Mutating a minibinder against a Cu-Zn superoxide dismutase

A tyrosine, preceded by two aspartates, stands out from the loops of a strongly acidic site on the Cu-Zn superoxide dismutase of Alphaproteobacteria. This site was the target of a helical, 73-residue minibinder.

Target sequence: MKTKLMACICGAALMTAPALAQDQSAMATFMNTEGEEVGSAELMQTEAGVEITATVSGLTEGEHGFHIHETGDCDPSNGFDSAGGHYNPTDNQHGFDNPEGPHAGDMENQVADVDGNLSADVVNDRVSLIEGEEGYLFDEDGSALMIHAEADDYMTDPGGDAGSRVACAVVEPADGM

Starting binder: LIEYLRYLRDLYEPGVEQHPESPAARTIFDHARDMLRAAEAEEDPEESEMYARSAYYRFRSLGKFISRYEASQ

Folding the sequences together gives this model.
């Protein structure tokens, strides 16, 4: 008796990452102070830290402060005050040039081109997408990405004199893949 | 680090001078140069390194800005 025996490639085995799909990535949608969507970011946990890639439009050309804020709440009606201060679980001061700094949420300035488009790609090794690690971004209050009107001076507590908040994005765990 | 920053200053200065219509490039360069000067003048090694690191970040911003500007020509 011959069973039909091909090496059955019935591998609709989607290589789904099943129950191990941890929240090792996150996404954020930027809004401006008018509440309009102006960009997006992707956050990925890596061995070097959290890699943050973002694209944002409608900015003035030049350097902009780019920070993680302590509360995942982007309310444009009060200039994003709802997001709180820079994410700072270690009780530091602001700035890479401050001996008492930096905040966990402090990052290098990002650049908008002559067309007002910003493209960021940074690694922050003071934060984590993994529960239980130092700098975990999804505590009870969540976290937000913030773009400021001016450049961070890397020194002045509490905000680097970076000016007003011009774009804000709540960091949300990505749907699994 | 300071010698590498002097190299970056010299590398980028011509591009900044060639584009006076873009005040953002001049602003970024001037901030980077000022931080490099602060690092060169500072006698405390830890403070000198902090100024040098600030200059480094600003030269990186400048490199990204110039690269995108030239791509848009």
């Amino acid at each position: 008796m011959k069973t039909k025996l091909m090496a059955c490639i019935c591998g609709a085995a989607l290589m789904t990452a099943p129950a191990l799909a941890q929240d090792q990535s996150a996404m954020a949608t930027f809004m401006n102070t008018e509440g309009e969507e102006v960009g997006s970011a992707e956050l990925m946990q890596t061995e070097a830290g959290v890699e943050i890639t973002a694209t944002v439009s409608g900015l003035t050309e030049g350097e902009h402060g780019f920070h993680i804020h302590e509360t995942g709440d982007c309310d444009p009606s009060n200039g994003f005050d709802s997001a709180g201060g820079h994410y700072n679980p270690t009780d530091n001061q602001h700035g890479f040039d401050n001996p008492e700094g930096p905040h966990a949420g402090d990052m290098e300035n990002q650049v908008a081109d002559v067309d007002g488009n910003l493209s960021a790609d940074v690694v922050n090794d003071r934060v984590s997408l993994i529960e239980g690690e130092e700098g975990y971004l999804f505590d009870e209050d969540g976290s937000a990405l913030m773009i400021h009107a001016e450049a961070d001076d890397y020194m002045t507590d509490p905000g680097g004199d970076a000016g007003s908040r011009v774009a804000c994005a709540v960091v949300e765990p990505a749907d699994g893949m | 680090l300071i010698e590498y920053l002097r190299y970056l200053r010299d590398l980028y200065e011509p591009g900044v001078e060639q584009h006076p219509e873009s005040p953002a490039a001049r602003t970024i360069f001037d901030h980077a140069r000022d931080m490099l000067r602060a690092a060169e003048a500072e006698e405390d090694p830890e403070e000198s390194e902090m100024y040098a690191r600030s200059a480094y970040y600003r030269f990186r911003s400048l490199g990204k800005f110039i690269s995108r500007y030239e791509a848009s020509q």

Every structure and ranking below expresses a computational prediction about the interface, and none was measured in a laboratory. Each candidate was made from and compared with the incumbent, the best design so far. Its mutations were carried forward only if it ranked better. Mutated residues belong to the binder, and the residues they contact belong to the target.

1. Serine 54 to isoleucine and arginine 60 to lysine altered helix 3, where Ser54 hydrogen-bonded to Asp97 and Arg60 formed a salt bridge with Glu108. The candidate ranked about level with the start. Ile54 packed against Asp97 and Tyr154, with a backbone hydrogen bond to Asp97, and Lys60 preserved the bridge. Any gains and losses may have cancelled.

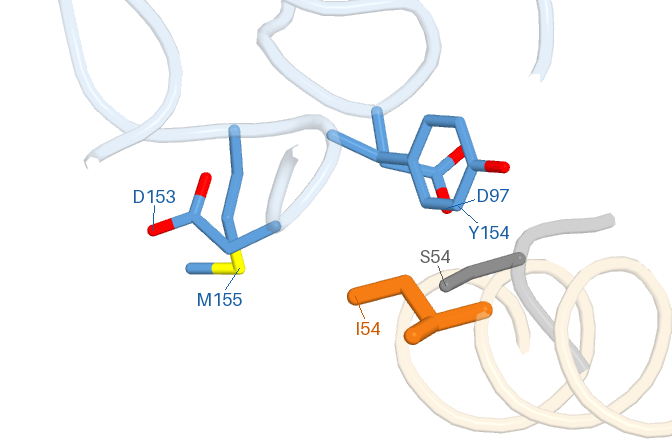
Serine 54 to isoleucine, with the old side chain gray, the new one orange, and target Asp97, Asp153, Tyr154 and Met155 blue. Each close-up shows one of several predicted models, with close polar atoms joined by dashes; the description keeps to bonds found in a majority of the models.

2. Isoleucine 28 to tryptophan, in helix 2, and methionine 50 to arginine, in helix 3, replaced residues resting on Glu63 and Asp97, respectively. A weaker binder was predicted. It could not be placed reliably on the target, perhaps because the bulky tryptophan crowded the interface.

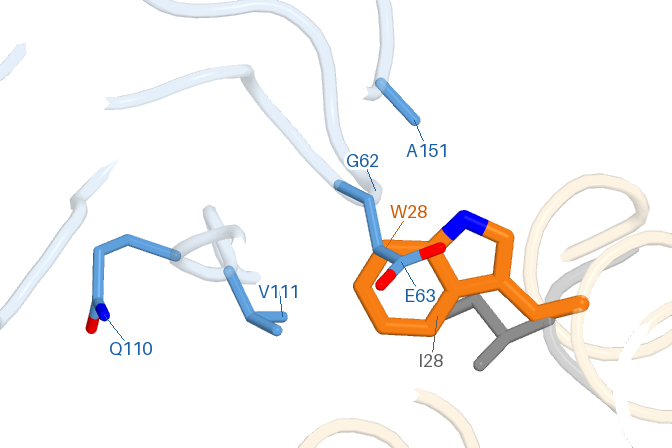
Isoleucine 28 to tryptophan, overlaid on the incumbent's pose near target Glu63 and Val111.

3. Isoleucine 28 to leucine reshaped the same Glu63 contact, while arginine 68 to isoleucine changed a helix 3 residue that hydrogen-bonded to the backbone of Val111 and Ser119. The pair ranked worse. No dependable pose emerged, so contacts could not explain the decline.

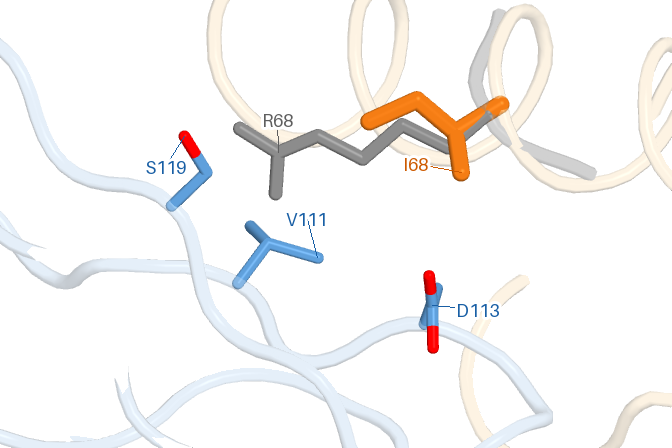
Arginine 68 to isoleucine, overlaid on the incumbent's pose near target Val111, Asp113 and Ser119.

4. Arginine 58 to histidine and serine 72 to lysine both lay in helix 3. Arg58 only grazed Glu63, Asn109, Asp152 and Asp153, and Ser72 scarcely reached Val114. The candidate ranked far better and became the incumbent. His58 hydrogen-bonded to Glu63 and packed against Tyr154, while Lys72 lay along Val114 and formed salt bridges with Asp113 and Asp115. Two marginal positions now complemented the acidic surface, and either or both could account for the gain.

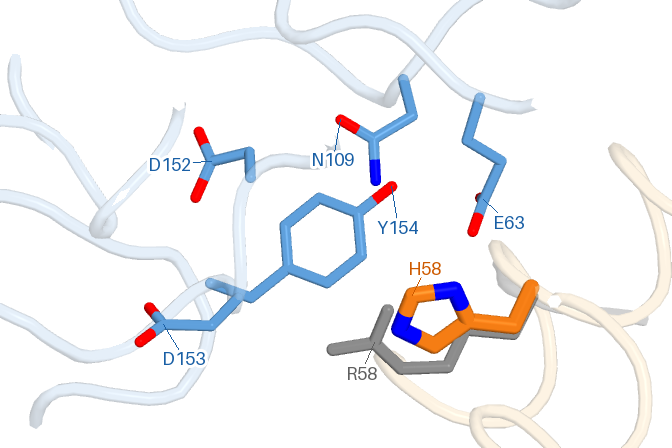
Arginine 58 to histidine, beside target Glu63, Asp153 and Tyr154.

5. Proline 23 to histidine changed a helix 2 residue that brushed Glu61. Tyrosine 51 to lysine changed one in helix 3 that met Asp97 through packing and a backbone hydrogen bond. The result was expected to be a far weaker binder. Its placement was uncertain, possibly because the proline's rigidity or the tyrosine's bulk had supported the binding face.

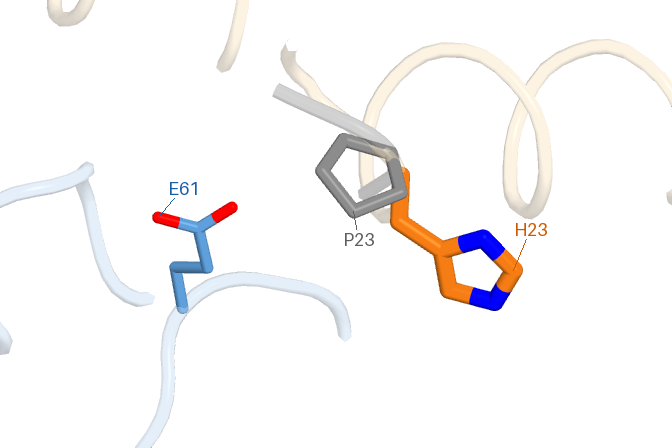
Proline 23 to histidine, overlaid on the incumbent's pose near target Glu61.

6. Methionine 50 to phenylalanine accompanied tyrosine 57 to isoleucine in helix 3. Met50 touched Asp97, Asn98 and Pro99, and Tyr57 touched Phe96, Glu108 and Tyr154. This candidate ranked worse. Phe50 added Phe96, Ile57 lost Tyr154, and the binder shifted, gaining some contacts but parting Ala24 from Glu61 and Ile28 from Glu63. The new shapes may have seated it less well.

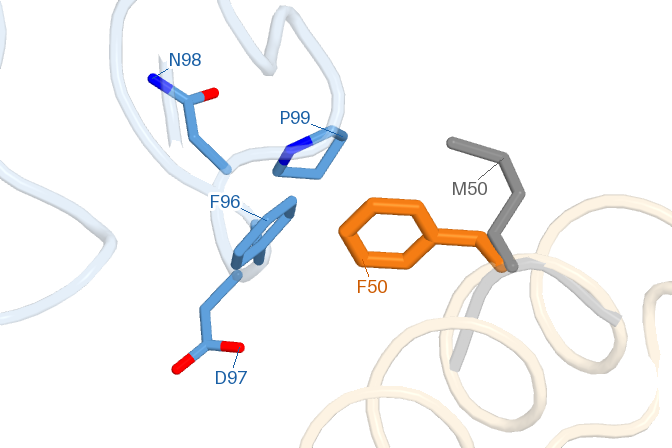
Methionine 50 to phenylalanine near target Phe96 through Pro99, with the old binder overlaid on the new pose.

7. Histidine 31 to lysine, in helix 2, was paired with serine 54 to isoleucine. His31 hardly reached Glu63 and Ala151, while Ser54 now rested on Tyr154. The candidate ranked better, and both mutations were kept. Lys31 stayed peripheral, whereas Ile54 packed against both Asp97 and Tyr154. Fuller packing plausibly helped, as might extra positive charge near an acidic surface.

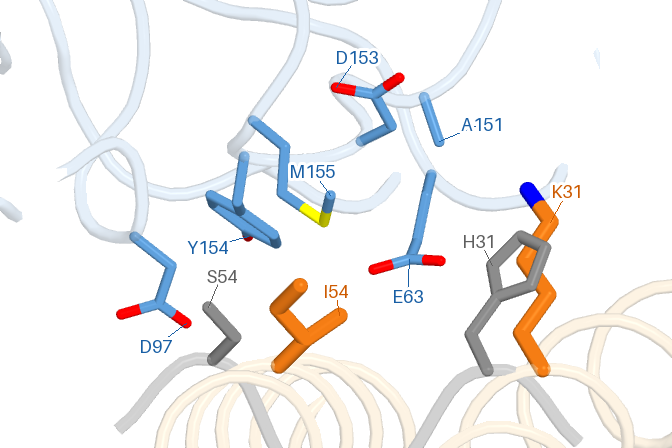
Serine 54 to isoleucine and histidine 31 to lysine, with target Glu63, Asp97, Ala151 and Tyr154.

8. Methionine 50 to glutamate and arginine 53 to glutamine changed helix 3 beside Asp97. Met50 touched that aspartate and Pro99, and Arg53 formed a salt bridge with it. The ranking hardly moved. Glu50 brought like charge close to Asp97 and Gln53 made no lasting contact, so the contacts left this tolerance unexplained.

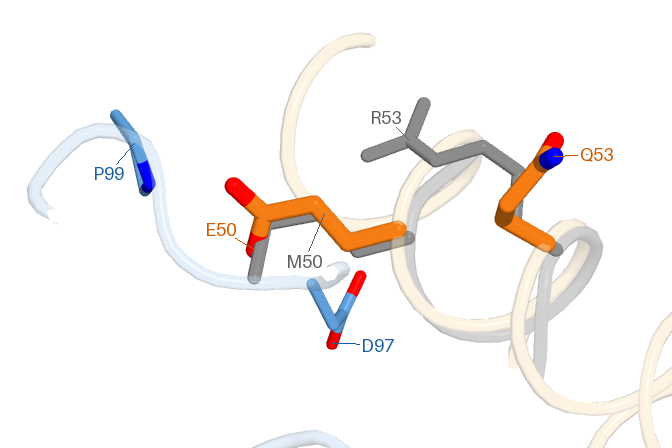
Methionine 50 to glutamate and arginine 53 to glutamine, beside target Asp97 and Pro99.

9. Tyrosine 57 to methionine and phenylalanine 65 to methionine replaced two rings on helix 3. Tyr57 lay against Phe96, Glu108 and Tyr154, and Phe65 covered Glu61 and Val111 through Val114. Binding was expected to be weaker. Met57 lost Glu108, and Met65 retained only Glu61 and Val111. Reduced coverage at 65 was a likely cause, though it was not tested alone.

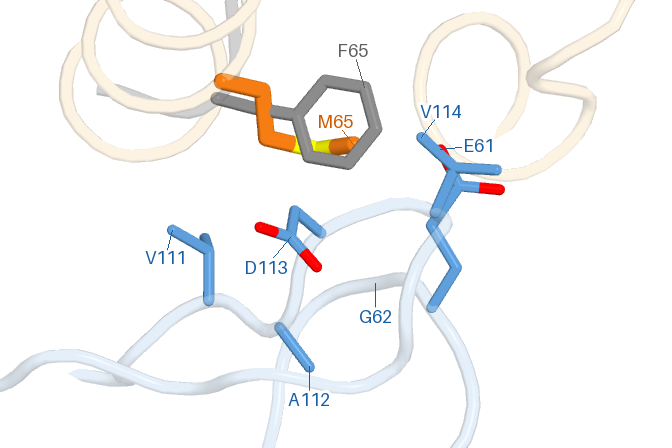
Phenylalanine 65 to methionine, with target Glu61 and Val111 through Val114.

10. Serine 61 to methionine and tyrosine 69 to asparagine altered helix 3, where Ser61 hydrogen-bonded to Glu63 and Tyr69 leaned on Val114. The candidate ranked far worse. No convincing complex was predicted. Methionine may have been too large for the serine's place, or asparagine too small and polar to cover the valine.

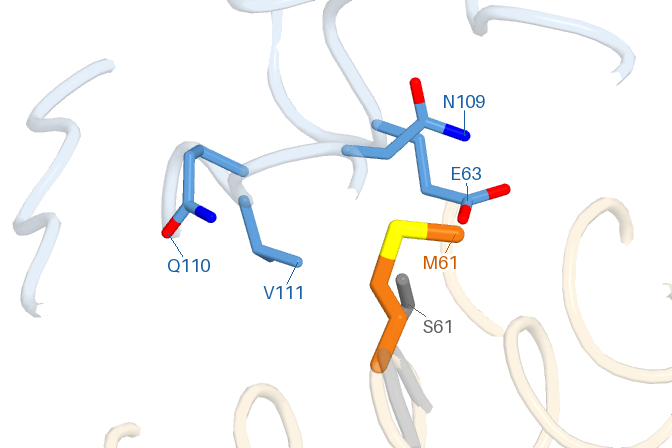
Serine 61 to methionine, overlaid on the incumbent's pose near target Glu63 and Asn109 through Val111.

11. Serine 22 to leucine, in a loop, came with arginine 68 to glutamine. Ser22 hydrogen-bonded to Glu61, and Arg68 to the backbone of Val111 and Ser119. Expected to be a stronger binder, this candidate became the incumbent. Leu22 only skimmed Val114, Gln68 packed against Asp113, and the binder's Lys64 took up a hydrogen bond to the Ser119 backbone. That rearrangement may have outweighed the lost bonds.

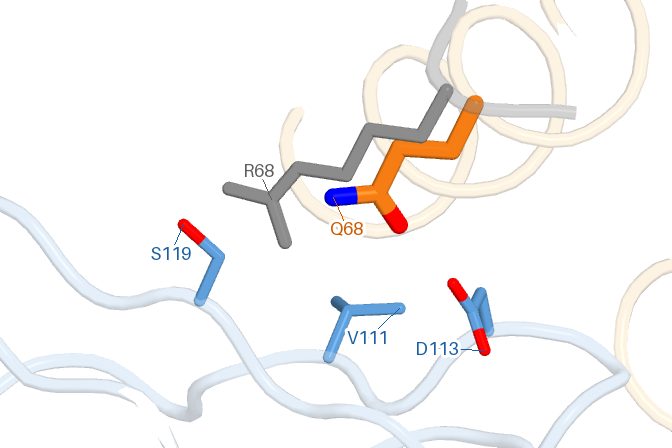
Arginine 68 to glutamine, beside target Val111, Asp113 and Ser119.

12. Phenylalanine 65 to threonine replaced the ring over Glu61 and Val111 through Val114, while glutamine 68 to arginine reverted the residue on Asp113. The pair ranked far worse and gave no trustworthy pose. Since earlier incumbents had accommodated Arg68, exchanging the broad ring for a small polar group was the likelier cause.

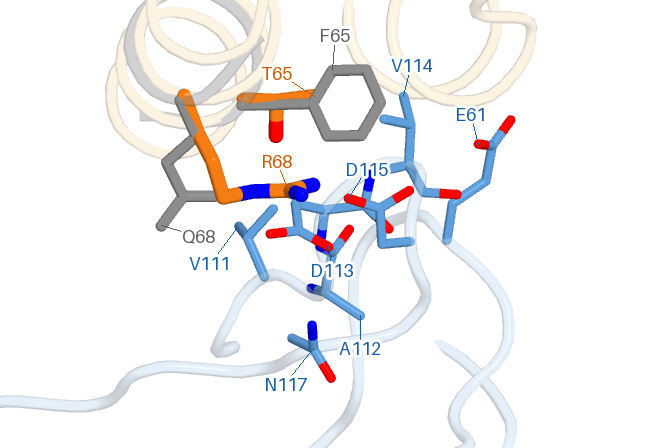
Phenylalanine 65 to threonine and glutamine 68 to arginine, overlaid on the incumbent's pose near target Glu61 and Val111 through Asp115.

13. Phenylalanine 65 to isoleucine changed the same ring, and lysine 72 to arginine changed the residue bridging Asp113 and Asp115. The prediction was a weaker binder. Ile65 reached only Gly62 and Val111, Arg72 touched Val114 but bridged only Asp115, and the binder's Lys64 lost its bond to Ser119. Both sparser packing and lost polar contacts may have contributed.

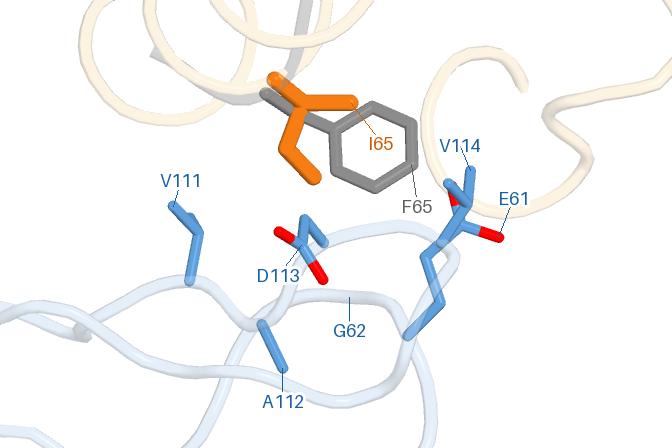
Phenylalanine 65 to isoleucine, with target Glu61, Gly62 and Val111 through Val114.

14. Arginine 53 to phenylalanine and arginine 60 to asparagine replaced the salt-bridge partners of Asp97 and Glu108. The ranking was essentially unchanged. Neither new residue held a persistent contact, suggesting that these bridges added little, as is common when water competes for charged groups.

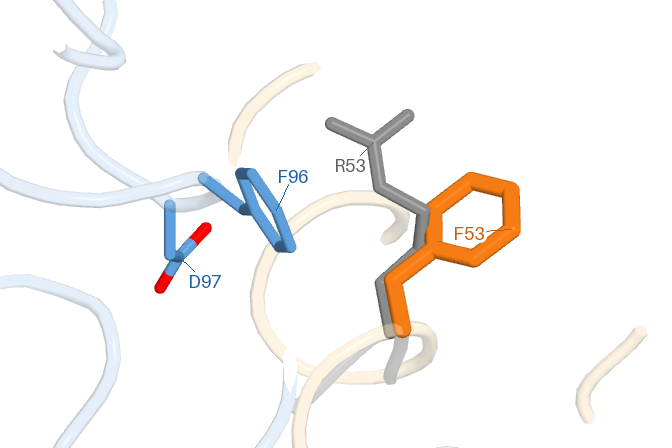
Arginine 53 to phenylalanine, beside target Phe96 and Asp97.

15. Phenylalanine 65 to tyrosine and glutamine 68 to methionine varied the ring over the Val111 loop and its neighbor on Asp113. The candidate roughly tied with the incumbent. Tyr65 hydrogen-bonded to Glu61 and still covered Val111, Asp113 and Val114, while Met68 touched Val111 and Asp113. Keeping a ring apparently preserved the useful packing.

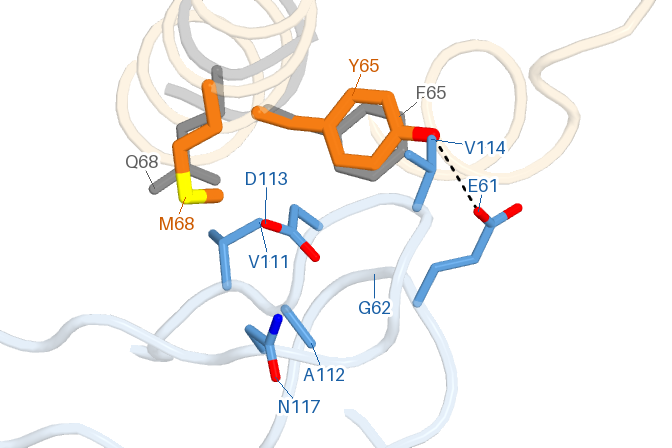
Phenylalanine 65 to tyrosine and glutamine 68 to methionine, with target Glu61 and Val111 through Val114.

16. Glycine 15 to phenylalanine, in helix 1, joined tyrosine 57 to methionine. Gly15 had no regular target partner, whereas Tyr57 touched Phe96, Glu108 and Tyr154. The candidate ranked better and replaced the incumbent. Phe15 stayed off the interface, Met57 kept only Tyr154, and Phe65 lost Ala112, so the contacts did not explain the gain. Replacing a flexible glycine may have steadied the helix.

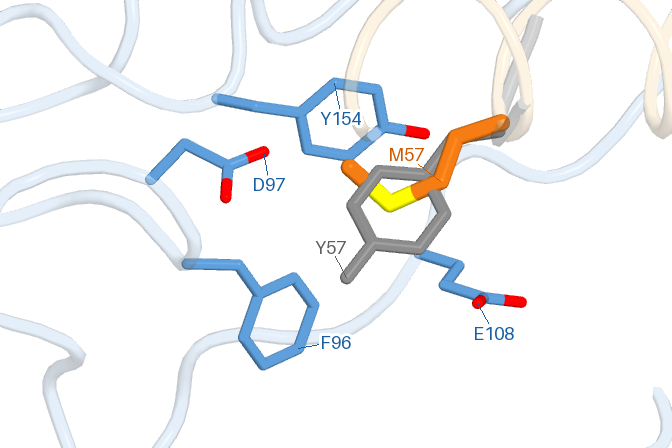
Tyrosine 57 to methionine, beside target Phe96, Glu108 and Tyr154.

Candidate 16 was the best overall, ranking far better than the start with a confidently predicted interface. It had acquired Phe15, Leu22, Lys31, Ile54, Met57, His58, Gln68 and Lys72.

Final binder: LIEYLRYLRDLYEPFVEQHPELPAARTIFDKARDMLRAAEAEEDPEESEMYARIAYMHFRSLGKFISQYEAKQ

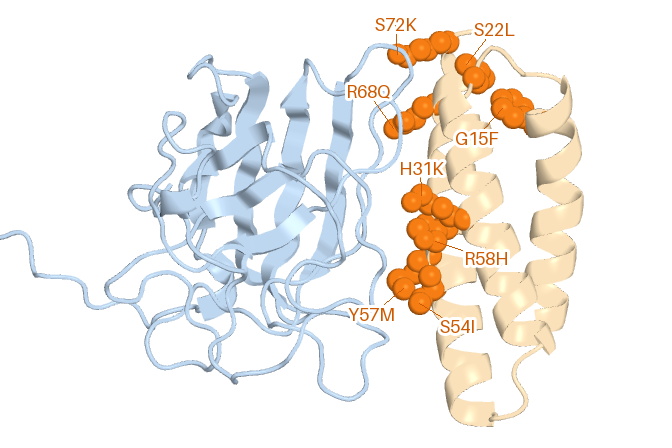
The final complex, with the target pale blue, the binder pale orange, and side chains that differ from the start as orange spheres.

The predictions favor a binder that lays helix 3 across the target's acidic loops, although paired mutations make each preference an inference. They favor an aromatic ring at 65 over target Val111 through Val114, with the binder's Tyr69 alongside, and hydrophobic side chains at 54 and 57 against target Tyr154. For polar contacts, they favor histidine at 58 and a small serine at 61, both hydrogen-bonding to target Glu63, and lysine at 72 between target Asp113 and Asp115. The salt bridges from 53 and 60 appear dispensable.

They disfavor nonaromatic residues at 65. They also counsel caution over bulk at 61, isoleucine at 57 or 68, and replacement of the binder's Pro23, Ile28, Tyr51 or Tyr69, changes seen only in candidates that ranked worse.